A phenylalanine lies exposed on a β-strand of the glycine cleavage system H protein from Gloeobacter violaceus. With the valine beside it, it forms a small hydrophobic patch bordered by serines and acidic residues. This surface is our target, and the binder is a 63-residue helical miniprotein.

Target sequence: MALEYPEELKYLDSHEYLRVEGDTVVVGVTSYAVDQLGDIVFVSLPEEGDRINRGDSFGSIESVKAVEELYAPLSGTVLSVNTVAVEDPALIGSDPYGDGWLIKVRLADPADELGETMTAEEYRERVEG

Starting binder: SVDEIIRILKDLLYRIIREIRRLAARGDDEEDRRRIEILKPIRQVALEELAVAQEERRAERAQ

Computed backbone of the complex, before any changes:
Amino acid sequence: MALEYPEELKYLDSHEYLRVEGDTVVVGVTSYAVDQLGDIVFVSLPEEGDRINRGDSFGSIESVKAVEELYAPLSGTVLSVNTVAVEDPALIGSDPYGDGWLIKVRLADPADELGETMTAEEYRERVEG
Amino acid sequence: SVDEIIRILKDLLYRIIREIRRLAARGDDEEDRRRIEILKPIRQVALEELAVAQEERRAERAQ
Repeated sequence: MALEYPEELKYLDSHEYLRVEGDTVVVGVTSYAVDQLGDIVFVSLPEEGDRINRGDSFGSIESVKAVEELYAPLSGTVLSVNTVAVEDPALIGSDPYGDGWLIKVRLADPADELGETMTAEEYRERVEG
Repeated sequence: SVDEIIRILKDLLYRIIREIRRLAARGDDEEDRRRIEILKPIRQVALEELAVAQEERRAERAQ
């Protein structure tokens, strides 16, 4: 069964993806993370207005099988939290790249480099290798 | 109601997860590690019960 990794996204070793939209970044988890977690039951996310710092945990995703910490890919301010996914975490598993997004973040510095991210091809090689 | 059970279980899970995270951040304290190991099975039971309740709610909403 082949997992999908959209080419337009950037990826982290900790299995978050980034959709970069100007100075706003949408953060979620990859299809690989969903596959490893199984049925997602609970998600803990920051609140709108919260500050997150690159490399720090900003939340967690919980399944009966596993717990995964969510790591901030960049520093910024949380603009939006996906309350639909918080209410029904199965959405994260069923549509991770679409309606299953987690947070939207405004970058602290719009000119920041994303040197710690991977392309879809690099990520696929890392997790499927 | 299933909605009320879900809310209670989510509140419990939020508190347990915060406590585990807080204890883990304090470093290599043996008492903190022991408390984490006590909390983990409680978290697991709560997750299992929450999964059951969420499935029941989905079934109710599908009718």

All structures and binding effects described here are computed, and none is measured.

At the start, helix 1 of the binder lays K10, L13 and I17 against target F42, while R21 pairs with target E69. From helix 2, L47, L50 and A51 cover target V41, Q44 and Q54 hydrogen-bond to the target backbone, and R57 and R58 reach target E87 and D88. This design is our first lead, and each mutant is built on the current lead.

R21N/Q54D in the binder, when compared with the current lead, produces far looser predicted binding. Binder R21 forms a salt bridge with target E69 and a hydrogen bond to S60, while binder Q54 bonds to the backbone of target V41. The mutant cannot be placed reliably on the target. Both new side chains are shorter, and the charge shifts negative beside an acidic surface, so either substitution could be responsible.

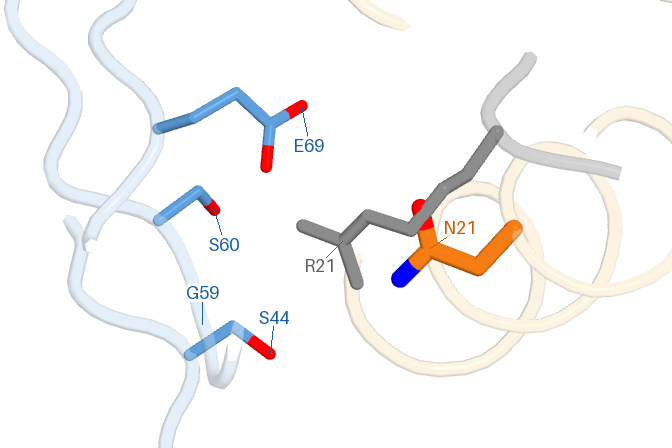
R21N, with the old side chain in gray, the new one in orange, and target S44, G59, S60 and E69 in blue. The close-ups each come from a single predicted structure, whose polar contacts are dashed; a bond that most other predictions lack is treated as absent in the text.

In comparison to the current lead, the binder carrying L13V/I17Y shows a loss of predicted affinity. Both original residues rest on target F42, and I17 also meets target E62. With no dependable model of the mutant complex, we can only suggest that valine falls short of the ring, that tyrosine crowds the interface, or both.

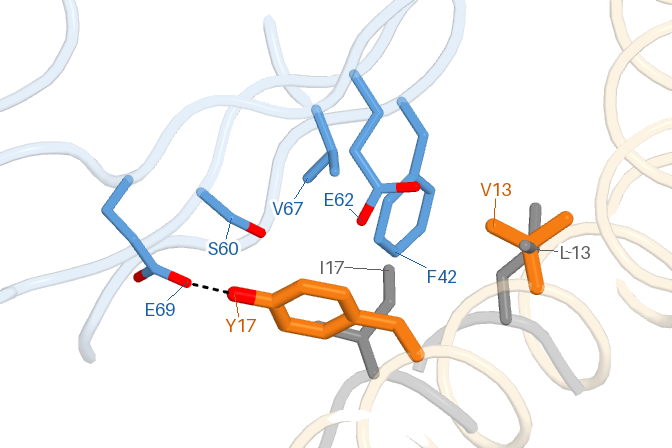
L13V and I17Y, with target F42, S60, E62, V67 and E69.

Should K10Q/I17V be adopted, the target is expected to be held more tightly. Binder Q10 gives up lysine's packing against target F42 but keeps the hydrogen bonds to the backbone of V86 and E87. The smaller V17 only grazes the target. Elsewhere, binder R21 settles against target G59 and Q54 against target V41, while R57 trades its salt bridge with target E87 for one with D88, which R58 releases. The helices may be seating better, though we cannot credit either substitution alone. This mutant becomes the current lead.

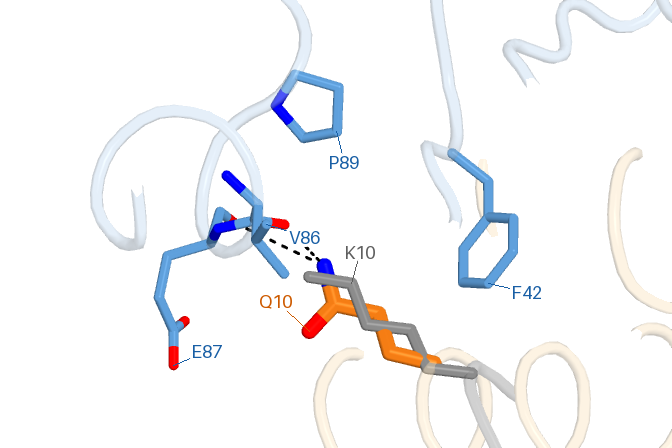
K10Q, with target F42, V86, E87 and P89.

R57L produces predicted binding about equivalent to that of the current lead. Binder R57 pairs with target D88, whereas leucine finds no lasting partner. That salt bridge apparently contributes little, as is common for ion pairs exposed to water. The lead keeps R57.

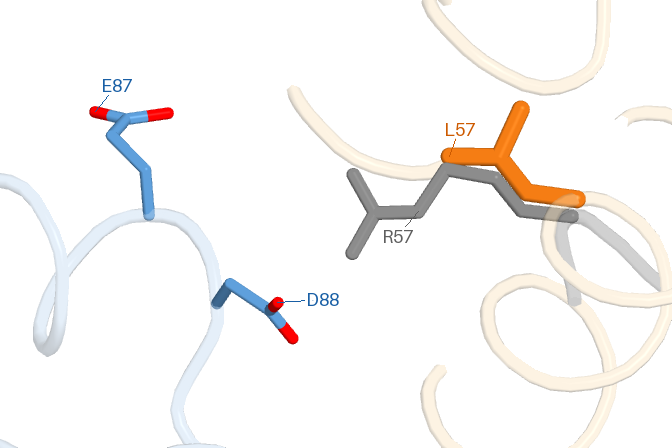
R57L, with target E87 and D88.

Against the current lead, the binder carrying R21Y shows a large loss of computed affinity. Here R21 bridges to target E69, lies against G59, and hydrogen-bonds to S57 and the G59 backbone. Tyrosine merely rests on target S60, and binder L47 also loses its contact with target E62. A rigid, neutral ring probably cannot replace arginine's charge and hydrogen bonding.

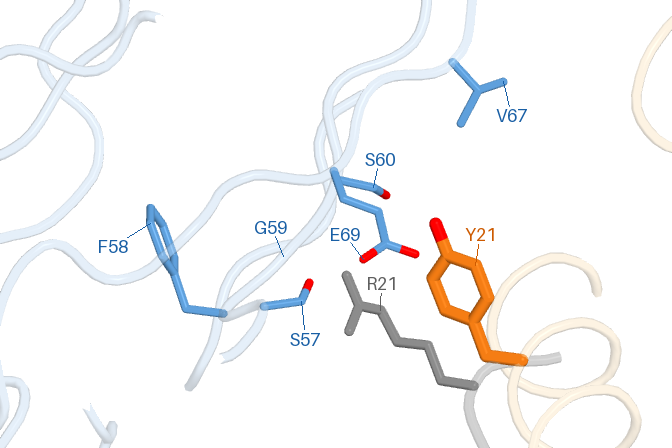
R21Y, with target S57, G59, S60 and E69 among the residues drawn.

With Y14D/E37A adopted, the target is predicted to be held more tightly. Binder position 14 only brushes target F42 and S44, as tyrosine or as aspartate, and position 37 has no persistent target contact in either form. The contacts do not explain this gain. Both substitutions pass into the current lead.

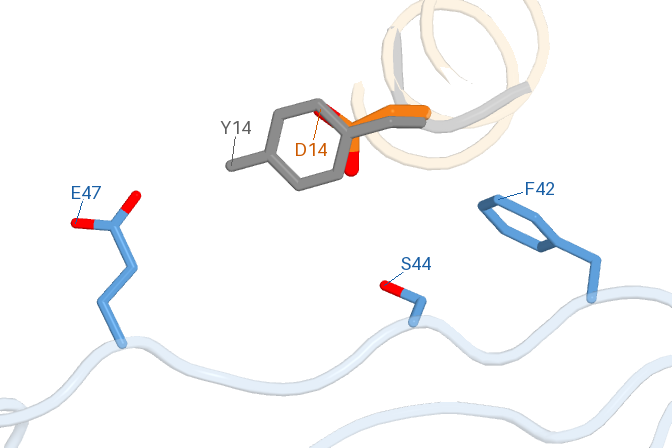
Y14D, with target F42, S44 and E47.

R21N/L47N, when compared with the current lead, produces much looser modelled binding. It removes the arginine that pairs with target E69 and the leucine that lies across target V41 and E62, and no trustworthy bound arrangement emerges. Asparagine seems too short and uncharged for the first job and too polar for the second, but this mutant cannot separate the two effects.

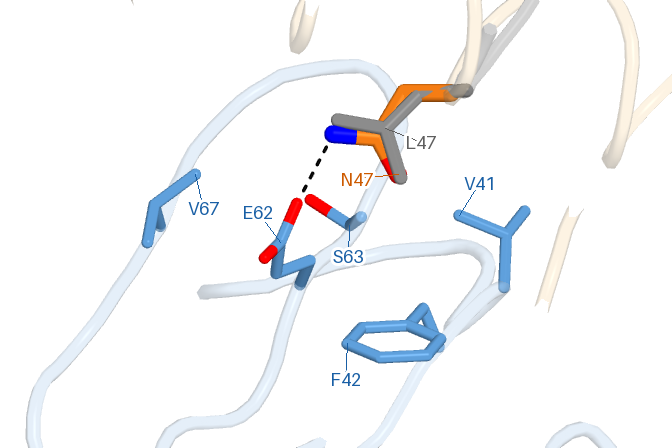
L47N, with target V41, F42, E62, S63 and V67.

Relative to the current lead, the binder carrying Q54L shows essentially no change in predicted affinity. Glutamine both packs against target V41 and hydrogen-bonds to its backbone, while leucine retains only the packing. Nonpolar contact may make up for the missing bond. The lead keeps Q54.

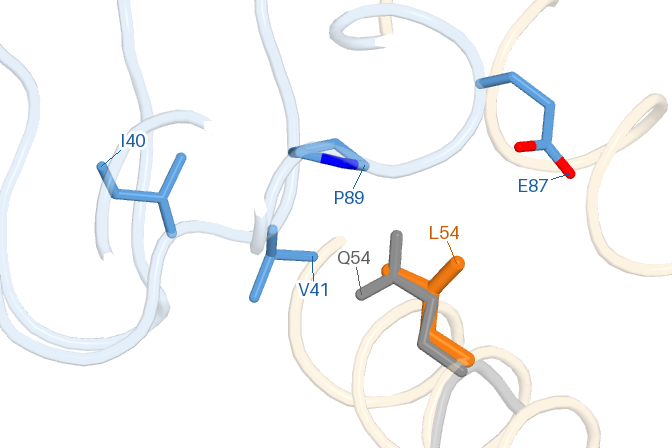
Q54L, with target I40, V41, E87 and P89.

Should R43Y/L47M be adopted, the target is expected to be held far more weakly. In the current lead, binder R43 skims target E62 and V67, and L47 sits against target V41 and E62. The mutant has no well-defined position on the target. Methionine may fit less well than branched leucine, or tyrosine may bring unwanted bulk while removing a positive charge near E62.

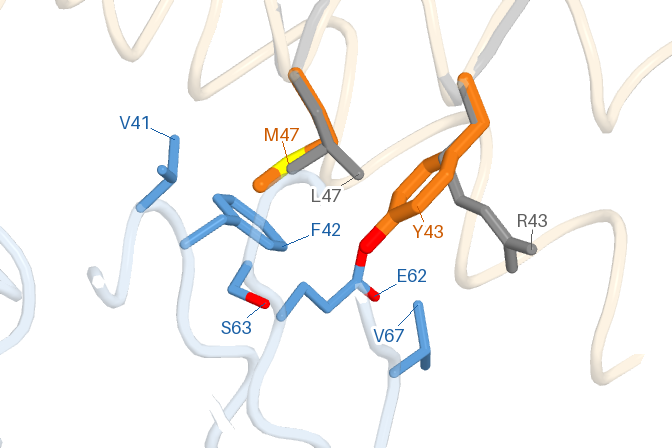
R43Y/L47M laid onto the earlier design's pose, with target V41, F42, E62, S63 and V67.

R7T in the binder produces computed binding on a par with the current lead. Neither arginine nor threonine engages the target steadily from this early position in helix 1, which fits the neutral result. The substitution is not carried forward.

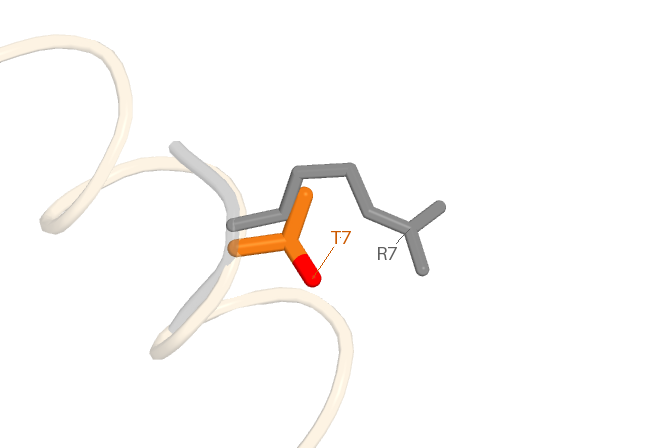
R7T, with no target residue close enough to draw.

In comparison to the current lead, the binder carrying E30P shows about the same predicted affinity. Neither residue makes a sustained target contact, although binder R21 loses its packing against target G59 in the mutant. Proline usually disrupts a helix, but position 30 lies near the beginning of helix 2, where it is probably easier to accommodate. The lead keeps E30.

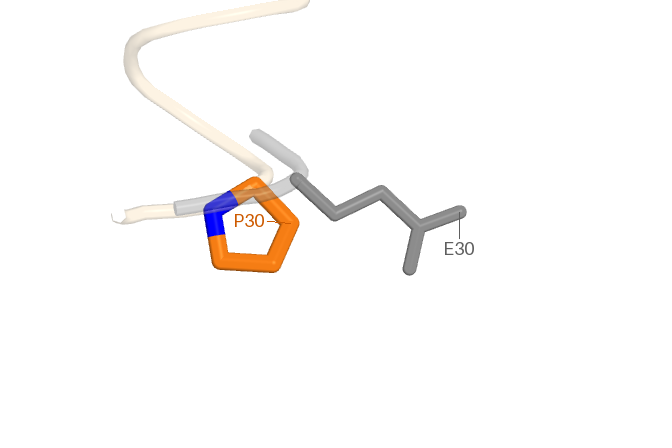
E30P, with no target residue near enough to appear.

If L13A is adopted, the modelled hold on the target becomes far weaker. Binder L13 presses against target F42, and with alanine there the binder finds no convincing placement. Because this substitution stands alone, we can assign the loss to position 13. Alanine favors helices, so the likely cause is lost hydrophobic bulk: a methyl group cannot cover the ring as leucine does.

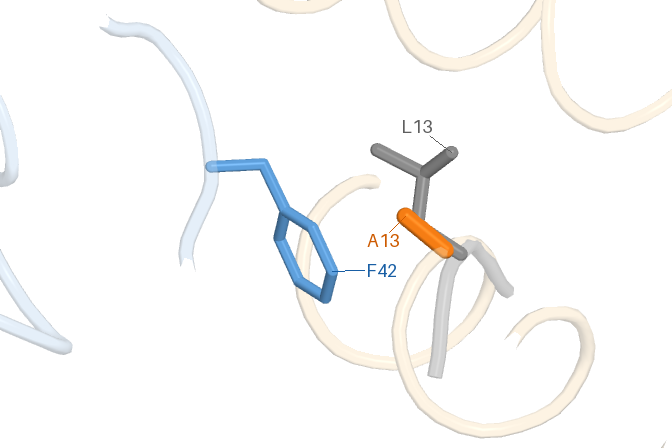
L13A, with target F42.

D14E, when compared with the current lead, produces roughly equivalent predicted binding. Aspartate hardly reaches target F42 and S44, whereas the longer glutamate packs against F42 and hydrogen-bonds to S44. Notice that added contacts need not bring a gain. The cost of ordering and partly dehydrating a charged side chain may cancel them. D14 stays.

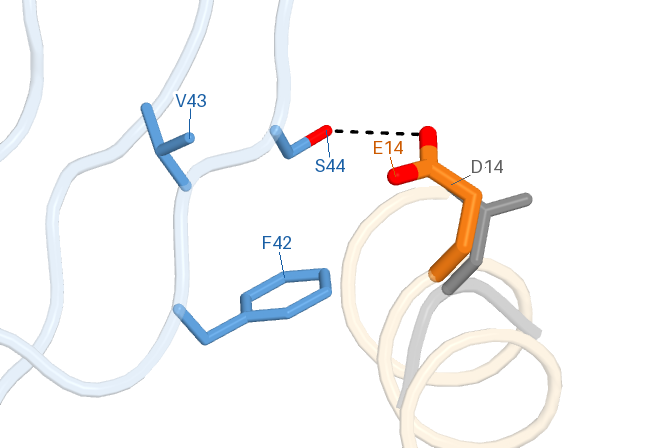
D14E, with target F42, V43 and S44.

Against the current lead, the binder carrying L47Q shows a large loss of predicted affinity. Leucine packs against target V41 and E62, and the glutamine mutant yields no reliable complex. Position 47 is now tested by itself, and the result suggests that a polar amide is a poor substitute for leucine's nonpolar, branched tip. Even glutamate has a hydrocarbon stem that a leucine can lean on.

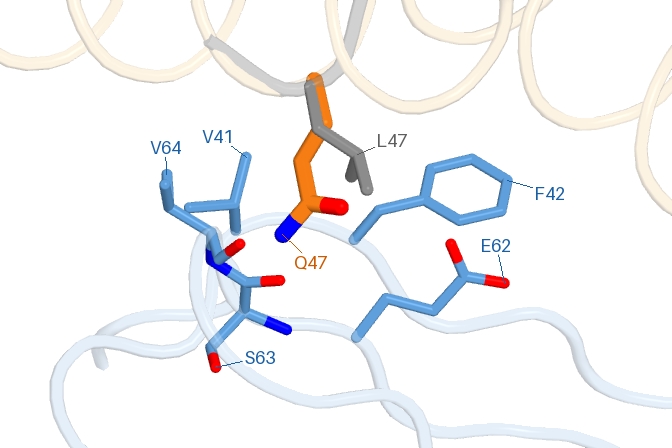
L47Q laid onto the earlier design's pose, with target V41, F42, E62, S63 and V64.

Should D11N/Q54L be adopted, the target is expected to be held about equally tightly. Binder position 11 has no regular partner on the target before or after, and L54 again keeps the packing against target V41 without the backbone hydrogen bond. Since Q54L alone is neutral, D11N appears to matter little as well. Neither is retained.

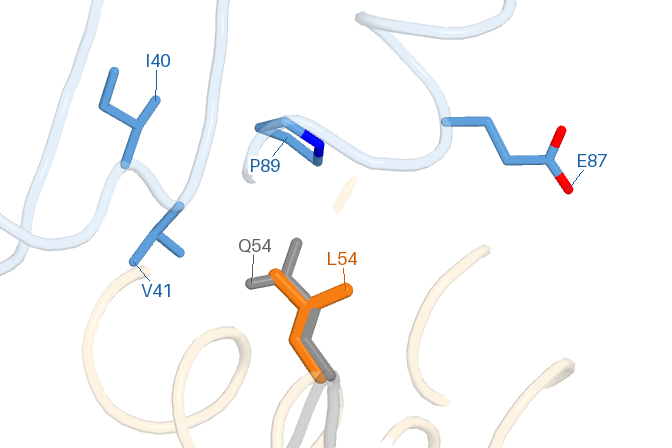
Q54L, shown beside target I40, V41, E87 and P89.

R57W produces looser computed binding than the current lead. Arginine pairs with target D88 and bonds to the backbone of E87, while tryptophan holds on to neither. Binder Q10 also loses its hydrogen bond to the backbone of target V86. Recall that leucine is tolerated at 57 in an earlier lead, so the missing salt bridge is an unlikely explanation by itself. The bulky ring may instead disturb the fit around this part of the target.

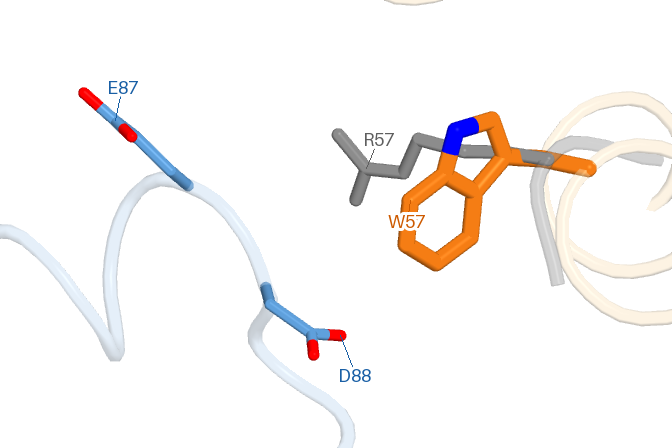
R57W, with target E87 and D88.

In comparison to the current lead, the binder carrying R43K shows a gain in predicted affinity. Arginine makes only glancing contact with target E62 and V67, but lysine forms a salt bridge with E62. The charge is unchanged, so the benefit probably comes from geometry, with the shorter side chain placing its charge better against the carboxylate. This mutant becomes the current lead.

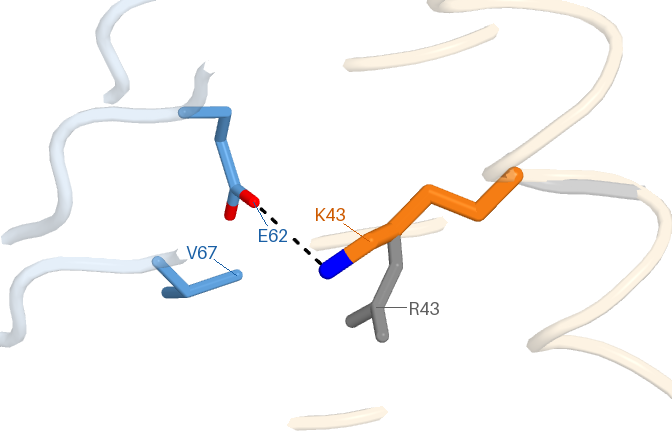
R43K, with target E62 and V67.

Should Q54L be adopted in this new lead, the target is predicted to be held about as tightly as before. Leucine once more preserves the contact with target V41 and forfeits the bond to its backbone. Lysine at binder position 43 does not seem to alter that trade, and Q54 remains.

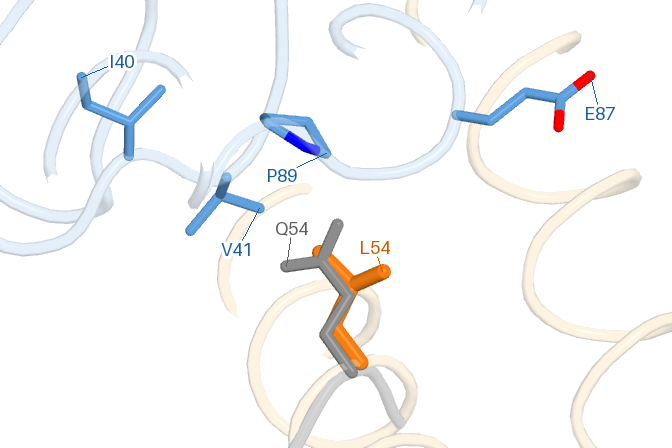
Q54L, drawn with target I40, V41, E87 and P89.

The best design overall is therefore K10Q/Y14D/I17V/E37A/R43K. It is predicted to bind far better than the starting design, and its interface is modelled with confidence.

Final binder: SVDEIIRILQDLLDRIVREIRRLAARGDDEEDRRRIAILKPIKQVALEELAVAQEERRAERAQ

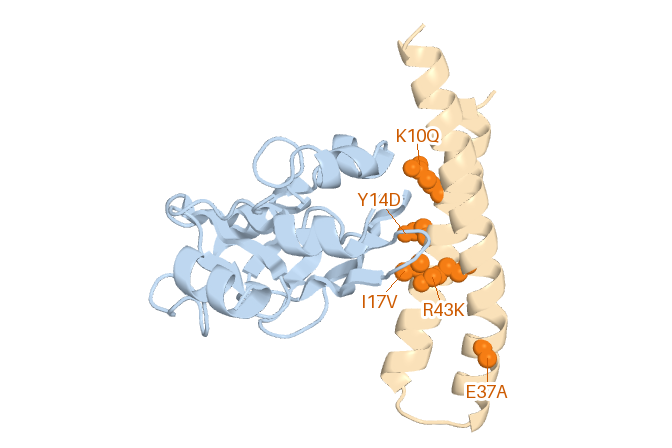
The whole final complex, with the target in pale blue, the binder in pale orange, and side chains that differ from the start as orange spheres.

What does this target want from a binder? The predictions favor a hydrophobic center over target V41 and F42, with leucine at binder positions 13 and 47. Binder V17, L50 and A51 complete that surface in the final model, though 50 and 51 are untested. Beside it, they favor positive charges of suitable reach: arginine at binder position 21 for target E69 and the G59–S60 stretch, and lysine at 43 for target E62.

Around the edge, binder Q10, Q44 and Q54 hydrogen-bond to the backbone of target V86, V64 and V41, respectively, although leucine serves about as well at 54. Q10 with V17, and D14 with A37, are supported only as pairs. Binder positions 7, 11 and 30 tolerate the substitutions tried, as 14 does glutamate and 57 does leucine.

The predictions argue against cutting L13 down to alanine, making position 47 polar, replacing R21 with tyrosine, or putting tryptophan at 57. Every mutant that alters L13, R21 or L47 is predicted to bind more weakly, so these are the binder side chains to preserve first.